The target was pantothenate kinase from *Donghicola mangrovi*, possibly one domain of it. The binder was a 66-residue minibinder with three helices. All residues numbered above 66 in this account belong to the target.

Target sequence: MSQVASSIGGLYAFDLGNSRFAFGLCTHEDLSGGPNAIRQFVRLFDKITPKPLATIDSILALPVLNSVLMPLDDMPEARLIARVPVPAHFAAAPRFRMGGGGLGPYWLVEGIGIEAEFVEGPVTEAEVAATPDIVDYGIAEIRQLYEFRLTPQRLFELNARLDALDQMMDAL

Starting design: SPFGYTEEEAIEFLEELASHPPILRSYNGGNSKVLNALLGIRPDGTPMTPEEREAAIEKMIELLKQ

This is the structural model for those sequences.
């Protein structure tokens, strides 16, 4: 009988390539896919460094660029560098945006895994745009988050403009 | 039109899309005419000629400037 150690409170360094590194804190886990499909909710901090080292307190004081679900157990580019108590401001049940690729309608989901529930009542576009995506991200997506500095808002806006252009192309 | 870009802004936007953030492809899935044209791919999955790709890019710039 063996248990996989929880990733919650894990502070990770991510290899972005070309001697660039970023840091993220795992604050929650989605266990609904079973032991072979664990997904970690990671707060990705808004800094790139030339080495996978920094003081813990300096990392935790940084603003968050984005927060994303990812399969940390399957990511050789992510290295555990410390384990810390999850700061109180990250401990609350997360929210995620969900929707059909920019066509709406959009929804918010609160909670993670089997405990996740749709947020009742109308949601605004501004709330949705500010909320992390429910989609799982791998290392290629994480690298692009940093390359293009994609906050939840910026990514939402970019997708919305892509969809608008696609609709204009389809009308031809 | 939601755009009204200058030609420079339109080119910069298409270049950002052409960097092909995997998130954009995953998030919008399926058959984006815009992303396919930037990759040089027709809707049926066959490769565009260089002339077809250039024409599609010129059309997208025209639309973004509206």
């Amino acid at each position: 009988m063996s248990q996989v150690a929880s990733s919650i409170g894990g502070l990770y360094a991510f290899d972005l390539g070309n001697s660039r590194f970023a840091f993220g804190l795992c604050t929650h886990e989605d266990l609904s896919g079973g032991p072979n499909a664990i997904r970690q909710f990671v707060r990705l901090f808004d800094k790139i460094t030339p080495k996978p080292l920094a003081t813990i307190d300096s990392i935790l004081a940084l603003p968050v660029l984005n927060s994303v679900l990812m399969p940390l157990d399957d990511m050789p580019e992510a290295r555990l560098i410390a384990r810390v108590p999850v700061p109180a401001h990250f401990a609350a049940a997360p929210r995620f945006r969900m929707g059909g690729g920019g066509l709406g309608p959009y929804w918010l989901v609160e909670g993670i895994g089997i405990e996740a529930e749709f947020v009742e009542g109308p949601v605004t576009e501004a709330e949705v745009a500010a909320t992390p995506d429910i989609v799982d991200y791998g290392i290629a997506e994480i690298r692009q988050l940093y390359e293009f500095r994609l906050t939840p808002q910026r990514l939402f806006e970019l997708n919305a403009r892509l969809d608008a252009l696609d609709q204009m192309m389809d009308a031809l | 039109s939601p755009f009204g870009y200058t030609e420079e802004e339109a080119i910069e936007f298409l270049e950002e899309l052409a960097s092909h953030p995997p998130i954009l492809r995953s998030y919008n899935g399926g058959n984006s005419k815009v992303l396919n044209a930037l990759l040089g791919i027709r809707p049926d999955g066959t490769p565009m000629t260089p002339e077809e790709r250039e024409a599609a890019i010129e059309k997208m710039i025209e639309l973004l400037k509206q």

The starting design lay against the target's helical region between Glu141 and Asp170, and also touched nearby loops. Helix 1 supplied Leu17, Ile23 and Leu24, which met an apolar surface that included Leu145, Leu155, Leu158 and Leu162. Phe3 in the N-terminal loop and Met60, Leu63 and Leu64 in helix 3 gathered around Leu165, with Met168 and Met169 close by. Between these groups, Val34 at the start of helix 2 touched Leu162, Leu165 and Asp166. Polar contacts framed the apolar ones: Tyr5 hydrogen-bonded to Arg161, Glu16 formed a salt bridge with Arg154, and Lys33 formed one with Asp170.

Both the structures and the binding outcomes below are computed, the outcomes being judged from the predicted interfaces; nothing was measured.

### Step 1: Phe13 and Pro22

The changes were p.Phe13Asn and p.Pro22Gln, both in helix 1. Phe13 had touched Leu158 and Arg161, while Pro22 had rested on Gln144. Together they were predicted to bind worse, and neither was kept. Asn13 held only Arg161. Gln22 reached Ala140 as well as Gln144, and its backbone hydrogen-bonded to Gln144. Losing an aromatic, apolar side chain beside Leu158 may have outweighed those gains.

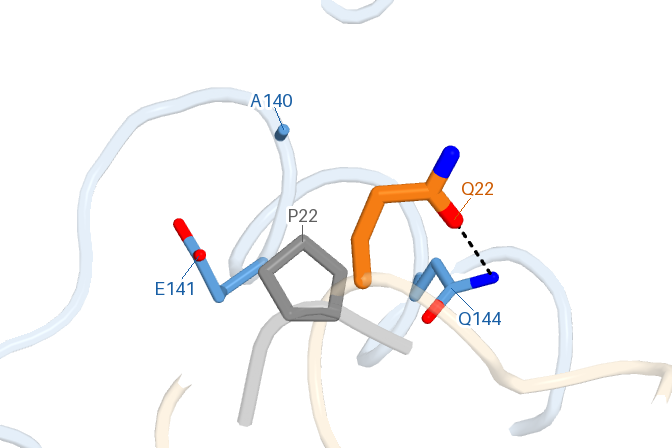
Close-up of p.Pro22Gln with the target's Ala140, Glu141 and Gln144; the old side chain is gray, the new one orange and the target's residues blue. Here and below, any dashes link polar atoms that lie close in one sampled model; some don't hold up in repeat predictions, and the text doesn't count them.

### Step 2: Ser19 and Ser26

Two helix 1 serines were replaced, by p.Ser19Glu and p.Ser26Ala. Ser19 had touched Phe148, and Ser26 had only grazed Glu141. The pair was predicted to be harmless, leaving binding essentially level, and the best design so far was retained. Glu19 still met Phe148, while Ala26 made only a faint contact with Val135. Neither site gained much, which fits the flat result.

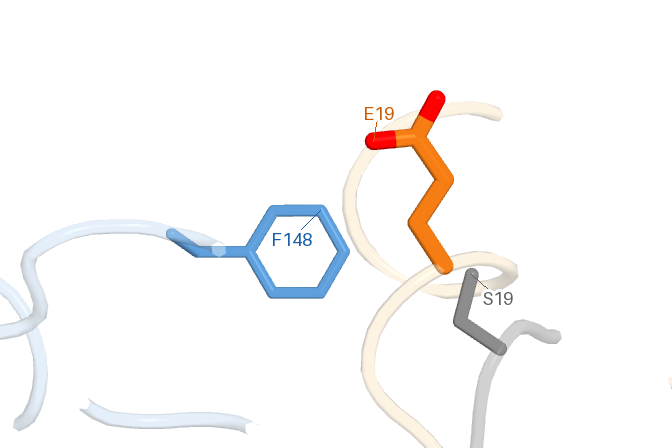
Close-up of p.Ser19Glu with the target's Phe148.

### Step 3: Leu14

The single change was p.Leu14Phe in helix 1, where Leu14 had made only slight contact with Leu165. Predicted affinity fell sharply, so leucine stayed. Phe14 actually met Leu165 more fully. The added contact does not explain the loss; the bulkier ring may have crowded its surroundings.

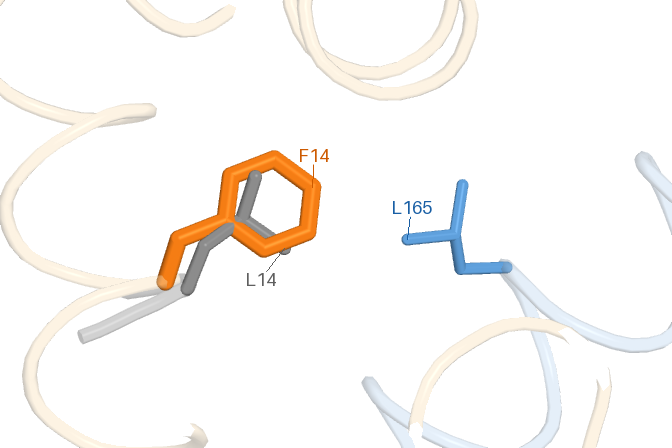
Close-up of p.Leu14Phe with the target's Leu165.

### Step 4: Ser32 and Val34

Here p.Ser32Arg and p.Val34Ile were made together, at the turn into helix 2. Ser32 had hydrogen-bonded to Asp166. Val34 had touched Leu162, Leu165 and Asp166, with its backbone also hydrogen-bonded to Asp166. The double change came out far behind in the prediction and was dropped. The placement of both new residues was too uncertain to read any contacts, so the cause stays open.

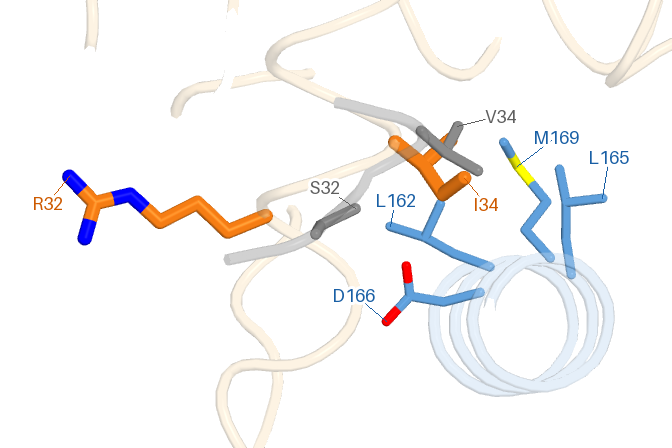
Close-up of p.Ser32Arg and p.Val34Ile with the target's Leu162, Leu165, Asp166 and Met169.

### Step 5: Ser19 and Pro21

p.Ser19Glu returned, this time with p.Pro21Leu, also in helix 1. Ser19 had touched Phe148, and Pro21 had brushed Gln144. This pair came out ahead in the prediction, and both changes were carried forward. Glu19 kept Phe148 and its backbone gained a hydrogen bond to Gln144; Leu21 still only brushed that residue. Nearby, Ser26 now hydrogen-bonded to Glu141, and Glu16 exchanged its salt bridge with Arg154 for one with Arg161. The added polar contacts may have helped, but the two changes cannot be separated.

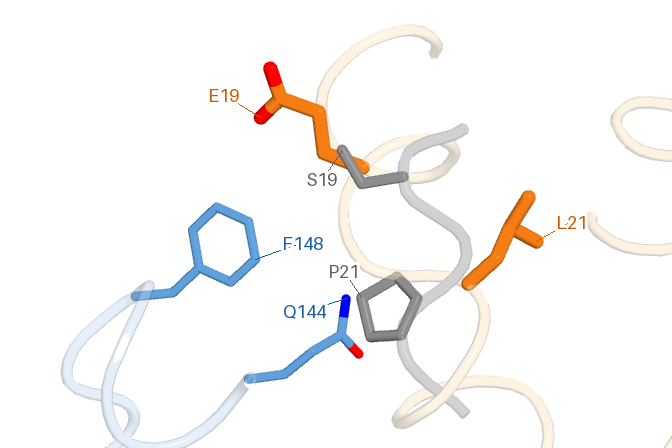
Close-up of p.Ser19Glu and p.Pro21Leu with the target's Gln144 and Phe148.

### Step 6: Ser26 and Tyr27

Near the end of helix 1, p.Ser26Ala was combined with p.Tyr27Gln. Ser26 had hydrogen-bonded to Glu141, and Tyr27 had lain against Asp133, Val135 and Asn159. Predicted binding was stronger, and both changes joined the best design so far. Ala26 gave up the hydrogen bond but still touched Glu141. Gln27 hydrogen-bonded to Asp133, Tyr137 and Asn159 while keeping Val135. A polar amide plausibly suits these polar neighbors, though the pair was tested only together.

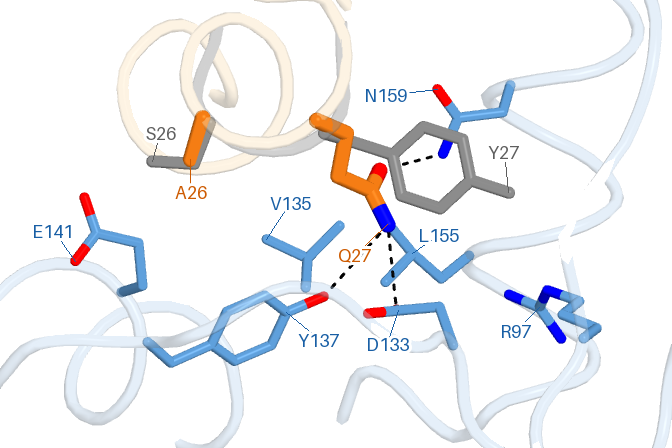
Close-up of p.Ser26Ala and p.Tyr27Gln with the target's Arg97, Asp133, Val135, Tyr137, Glu141, Leu155 and Asn159.

### Step 7: Asn28

At the end of helix 1, p.Asn28Leu replaced a residue that had made slight contact with Asn159 and Leu162. Alone, it was predicted to be harmful, and asparagine stayed. Leu28 met Leu162 more fully but lost Asn159. An apolar side chain probably cannot satisfy the polar part of this site.

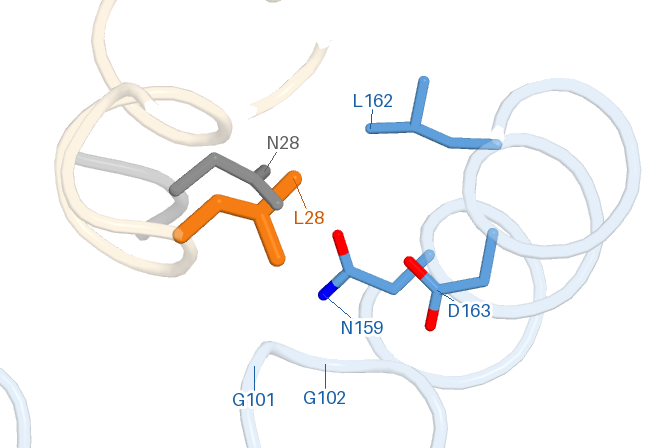
Close-up of p.Asn28Leu with the target's Gly101, Gly102, Asn159, Leu162 and Asp163.

### Step 8: Lys59

In helix 3, p.Lys59Gln altered a residue that had touched Leu172. Predicted affinity neither rose nor fell appreciably, and lysine was retained. Gln59 kept the contact with Leu172, and Leu63 reached it too. The positive charge at 59 therefore seems to matter little.

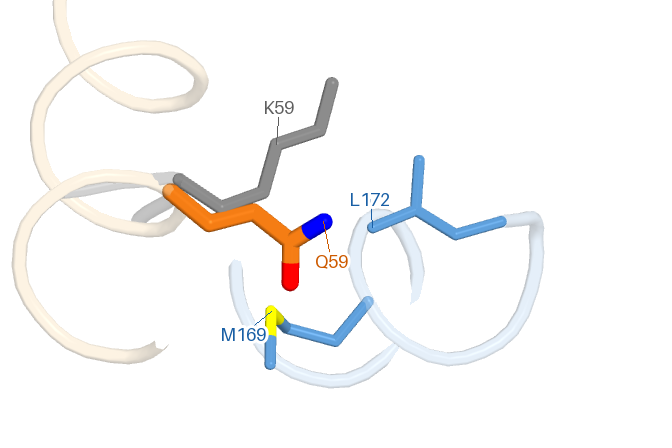
Close-up of p.Lys59Gln with the target's Met169 and Leu172.

### Step 9: Val34

Helix 2 was tested again with p.Val34Asp alone. Val34 had touched Leu162, Leu165 and Asp166, and its backbone had hydrogen-bonded to Asp166. The change was predicted to bind much worse and was not adopted. Asp34 kept the backbone hydrogen bond and added one from its side chain to the backbone of Asp166, but lost Leu162. It also set a negative charge close to that of Asp166, and repulsion is a likely part of the cost.

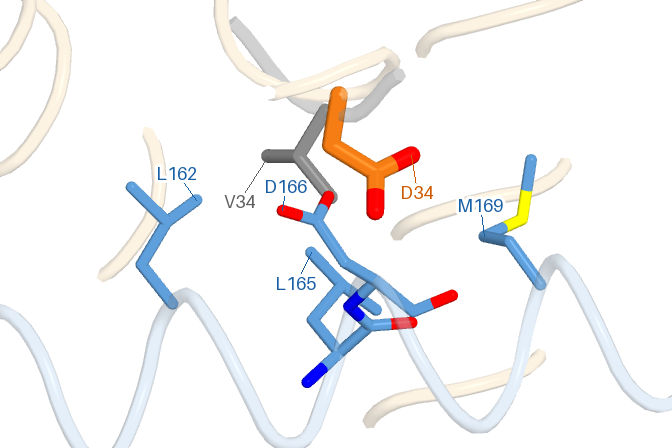
Close-up of p.Val34Asp with the target's Leu162, Leu165, Asp166 and Met169.

### Step 10: Leu14 and Leu24

Two helix 1 leucines changed, through p.Leu14Ile and p.Leu24Thr. Leu14 had lightly touched Leu165, and Leu24 had covered Leu158 and Leu162. Predicted binding was far weaker, so both leucines remained. Ile14 had no lasting contact with the target, and Thr24 kept Leu158 but lost Leu162. The smaller, more polar threonine probably covers this apolar patch less well, though the share of each change is unknown.

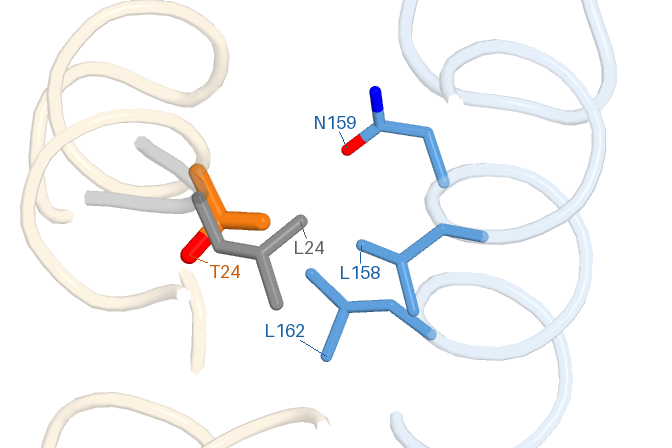
Close-up of p.Leu24Thr with the target's Leu158, Asn159 and Leu162.

### Step 11: Phe3 and Tyr5

In the N-terminal loop, p.Phe3Leu and p.Tyr5Met removed two aromatic rings. Phe3 had spanned Arg161, Ala164, Leu165 and Met168; Tyr5 had lightly touched Arg161. The pair came out far behind in the prediction and was rejected. Leu3 kept only Met168, and Met5 held nothing steadily. Loss of aromatic surface is a reasonable explanation.

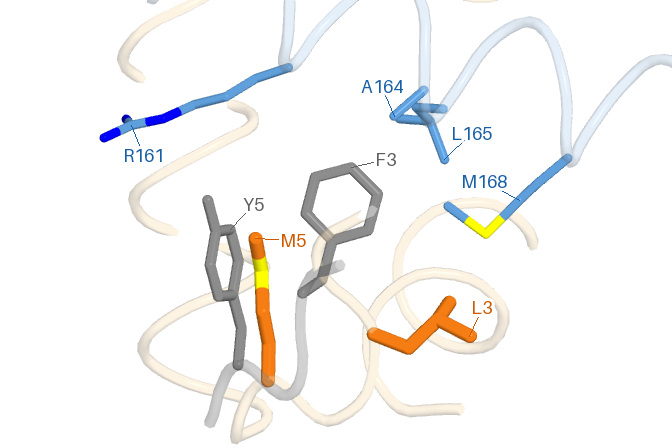
Close-up of p.Phe3Leu and p.Tyr5Met with the target's Arg161, Ala164, Leu165 and Met168.

### Step 12: Asn28 and Leu35

p.Asn28Leu was tried again, now with p.Leu35Asn in helix 2. Asn28 had lightly touched Asn159 and Leu162, and Leu35 had rested on Leu162. Together they were predicted to be severely harmful, and neither was kept. Leu28 again met Leu162, while Asn35 scarcely reached it. Since p.Asn28Leu alone had cost less, the polar residue at 35 probably added to the loss.

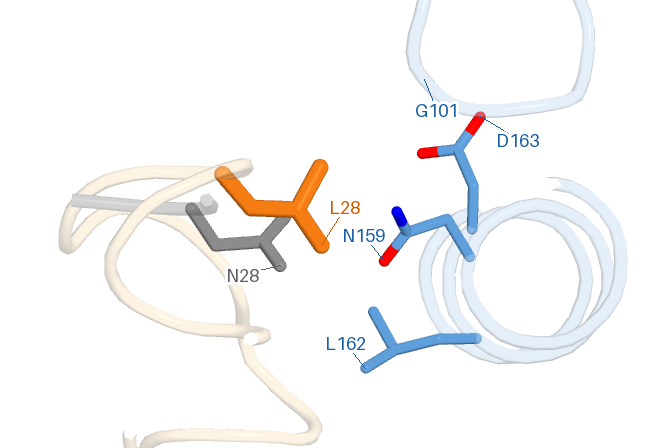
Close-up of p.Asn28Leu with the target's Gly101, Asn159, Leu162 and Asp163.

### Step 13: Glu19 and Leu64

The changes were p.Glu19Gln in helix 1 and p.Leu64Tyr in helix 3. Glu19 had touched Phe148, with its backbone hydrogen-bonded to Gln144; Leu64 had met Leu165. Predicted affinity dropped steeply, and the best design so far was unchanged. Gln19 kept both contacts. Tyr64 kept Leu165 and hydrogen-bonded to the backbone of Arg161, but Phe3 lost Arg161, and Leu17 and Leu24 both lost Leu158. The larger tyrosine may have disturbed these neighbors.

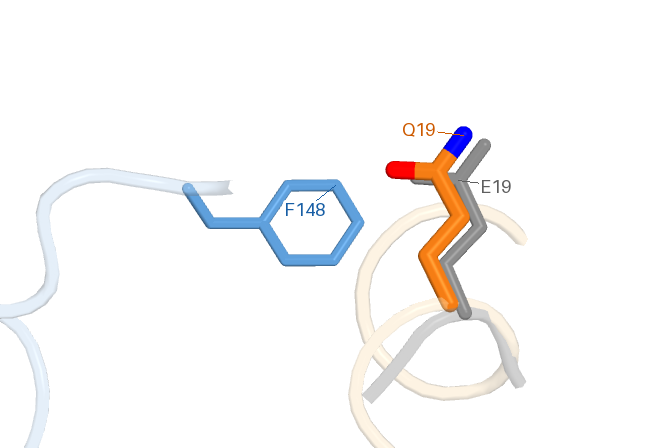
Close-up of p.Glu19Gln with the target's Phe148.

### Step 14: Phe3 and Ala26

p.Phe3Trp, in the N-terminal loop, was paired with p.Ala26Asn in helix 1. Phe3 had covered Arg161, Ala164, Leu165 and Met168, and Ala26 had touched Glu141. The combination was predicted to bind worse and was set aside. Trp3 met the same four residues; Asn26 kept Glu141 and hydrogen-bonded to the backbone of Asp136. These contacts do not account for the loss.

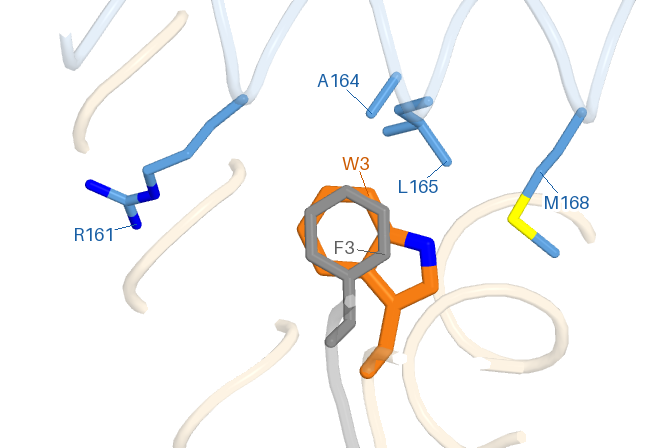
Close-up of p.Phe3Trp with the target's Arg161, Ala164, Leu165 and Met168.

### Step 15: His20 and Leu64

This step joined p.His20Phe in helix 1 to p.Leu64Ile in helix 3. His20 had touched Phe148, Leu150 and Leu158, and Leu64 had met Leu165. Predicted binding was much weaker, and both original residues stayed. Phe20 and Ile64 kept every one of those contacts, so the interface offers no explanation.

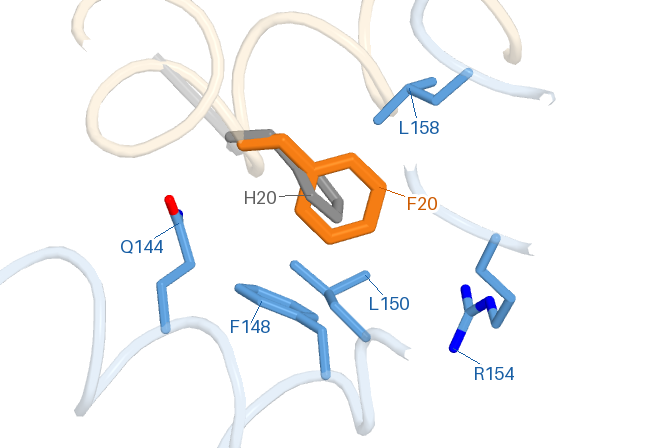
Close-up of p.His20Phe with the target's Gln144, Phe148, Leu150, Arg154 and Leu158.

### Step 16: Pro22 and Leu24

Helix 1 received p.Pro22Met and p.Leu24Glu. Pro22 had rested on Gln144, and Leu24 on Leu158 and Leu162. Together they were predicted to be strongly harmful and were discarded. Met22 added Ala140 and a backbone hydrogen bond to Gln144, but Glu24 lost Leu158, and neighboring Ile23 lost Leu150. A charged side chain is a poor match for the leucines near 24, which may explain much of the drop.

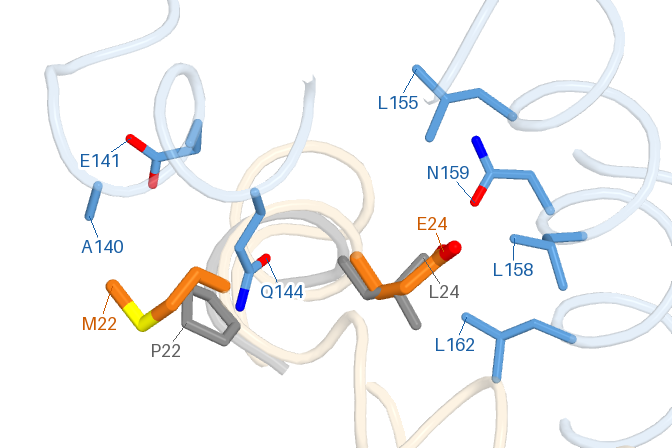
Close-up of p.Pro22Met and p.Leu24Glu with the target's Ala140, Glu141, Gln144, Leu155, Leu158, Asn159 and Leu162.

### Step 17: Leu17 and Pro22

Next came p.Leu17Thr and p.Pro22Asn, again in helix 1. Leu17 had covered Leu158 and Leu162, and Pro22 had touched Gln144. The pair fell far behind in the prediction, and neither change was carried forward. Thr17 retained only a faint contact with Leu162, and Leu24 lost Leu158. Asn22 kept Gln144 and gained a backbone hydrogen bond to it. The smaller, more polar residue at 17 probably left apolar surface uncovered.

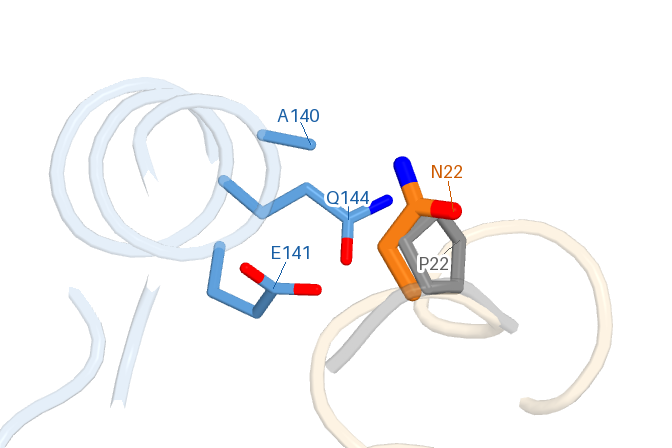
Close-up of p.Pro22Asn with the target's Ala140, Glu141 and Gln144.

### Step 18: Tyr5

The loop residue Tyr5, which had made light contact with Arg161, was changed alone by p.Tyr5Asp. The change was predicted to bind far worse, so tyrosine stayed. Despite its charge, opposite to arginine's, Asp5 held no steady contact with the target, and Leu24 lost Leu162. The small acid probably cannot replace the large aromatic ring.

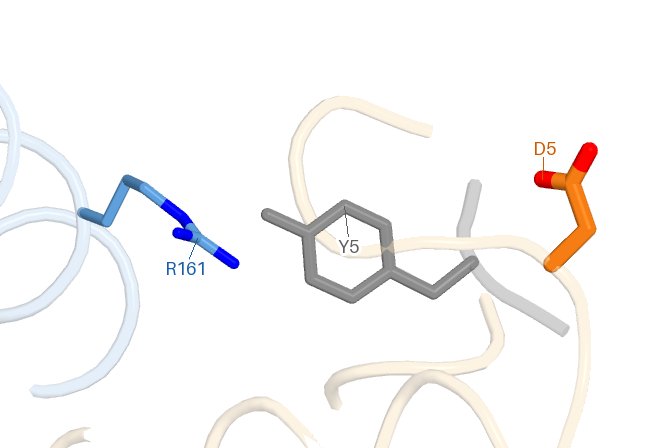
Close-up of p.Tyr5Asp with the target's Arg161.

### Step 19: Asn28

Position 28 was revisited with p.Asn28Tyr alone. Asn28 had only lightly touched Asn159 and Leu162. Predicted affinity rose, and tyrosine was carried forward. Tyr28 met Leu162 and Asp163, and hydrogen-bonded to Asp163 and to the backbone of Asn159. Its ring and polar hydroxyl suit a site that is part apolar and part polar, whereas leucine offered only the apolar half.

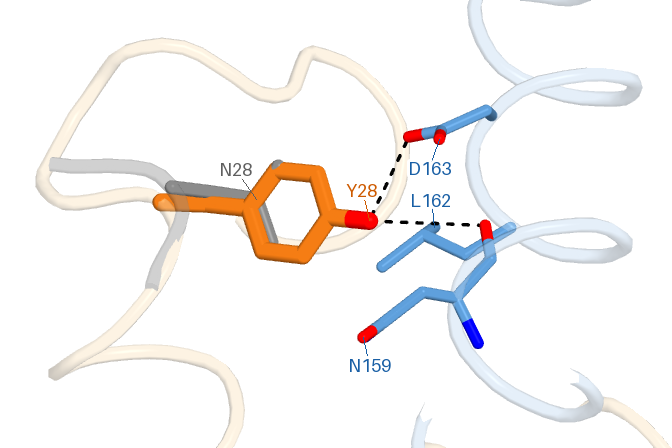
Close-up of p.Asn28Tyr with the target's Asn159, Leu162 and Asp163.

### The best design overall

The design from this last step was the best overall, and was predicted to bind far better than the start. It carries p.Ser19Glu, p.Pro21Leu, p.Ser26Ala, p.Tyr27Gln and p.Asn28Tyr.

Final design: SPFGYTEEEAIEFLEELAEHLPILRAQYGGNSKVLNALLGIRPDGTPMTPEEREAAIEKMIELLKQ

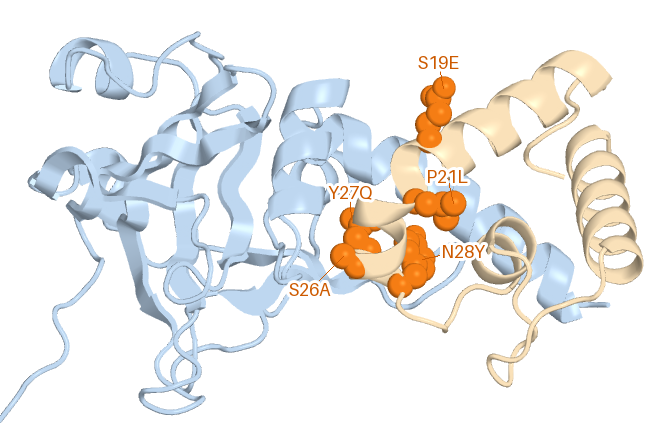
The whole final complex, with the target pale blue, the binder pale orange, and the side chains that differ from the start shown as orange spheres.

### What this target wants from a binder

The predictions favor an apolar core. Leu17, Leu24 and Leu35 cover Leu158 and Leu162, and every polar replacement there accompanied a large predicted loss, though always alongside another change. Val34 should stay apolar and uncharged: aspartate alone was strongly harmful beside Asp166. Isoleucine there remains unresolved, because it was tried only with p.Ser32Arg.

Aromatic residues are favored at 3 and 5. Aspartate at 5 was harmful by itself, while the evidence at 3 comes only from paired changes. Leu14 is best left alone despite its slight target contact, since phenylalanine there was clearly costly. Leu64 also looks worth keeping, with less certainty.

Toward the end of helix 1, the target favors side chains that can hydrogen-bond. Tyrosine at 28 has the clearest support; glutamine at 27 did well alongside alanine at 26. Glutamate at 19 was neutral in one pairing and part of a gain in another, with p.Pro21Leu. Pro22 is best kept for now, as all three replacements came in losing pairs despite added contacts. Position 59 tolerates either lysine or glutamine.

Above all, the predictions warn against polar or charged residues facing the leucines, negative charge near Asp166, and judging a change by its number of contacts alone.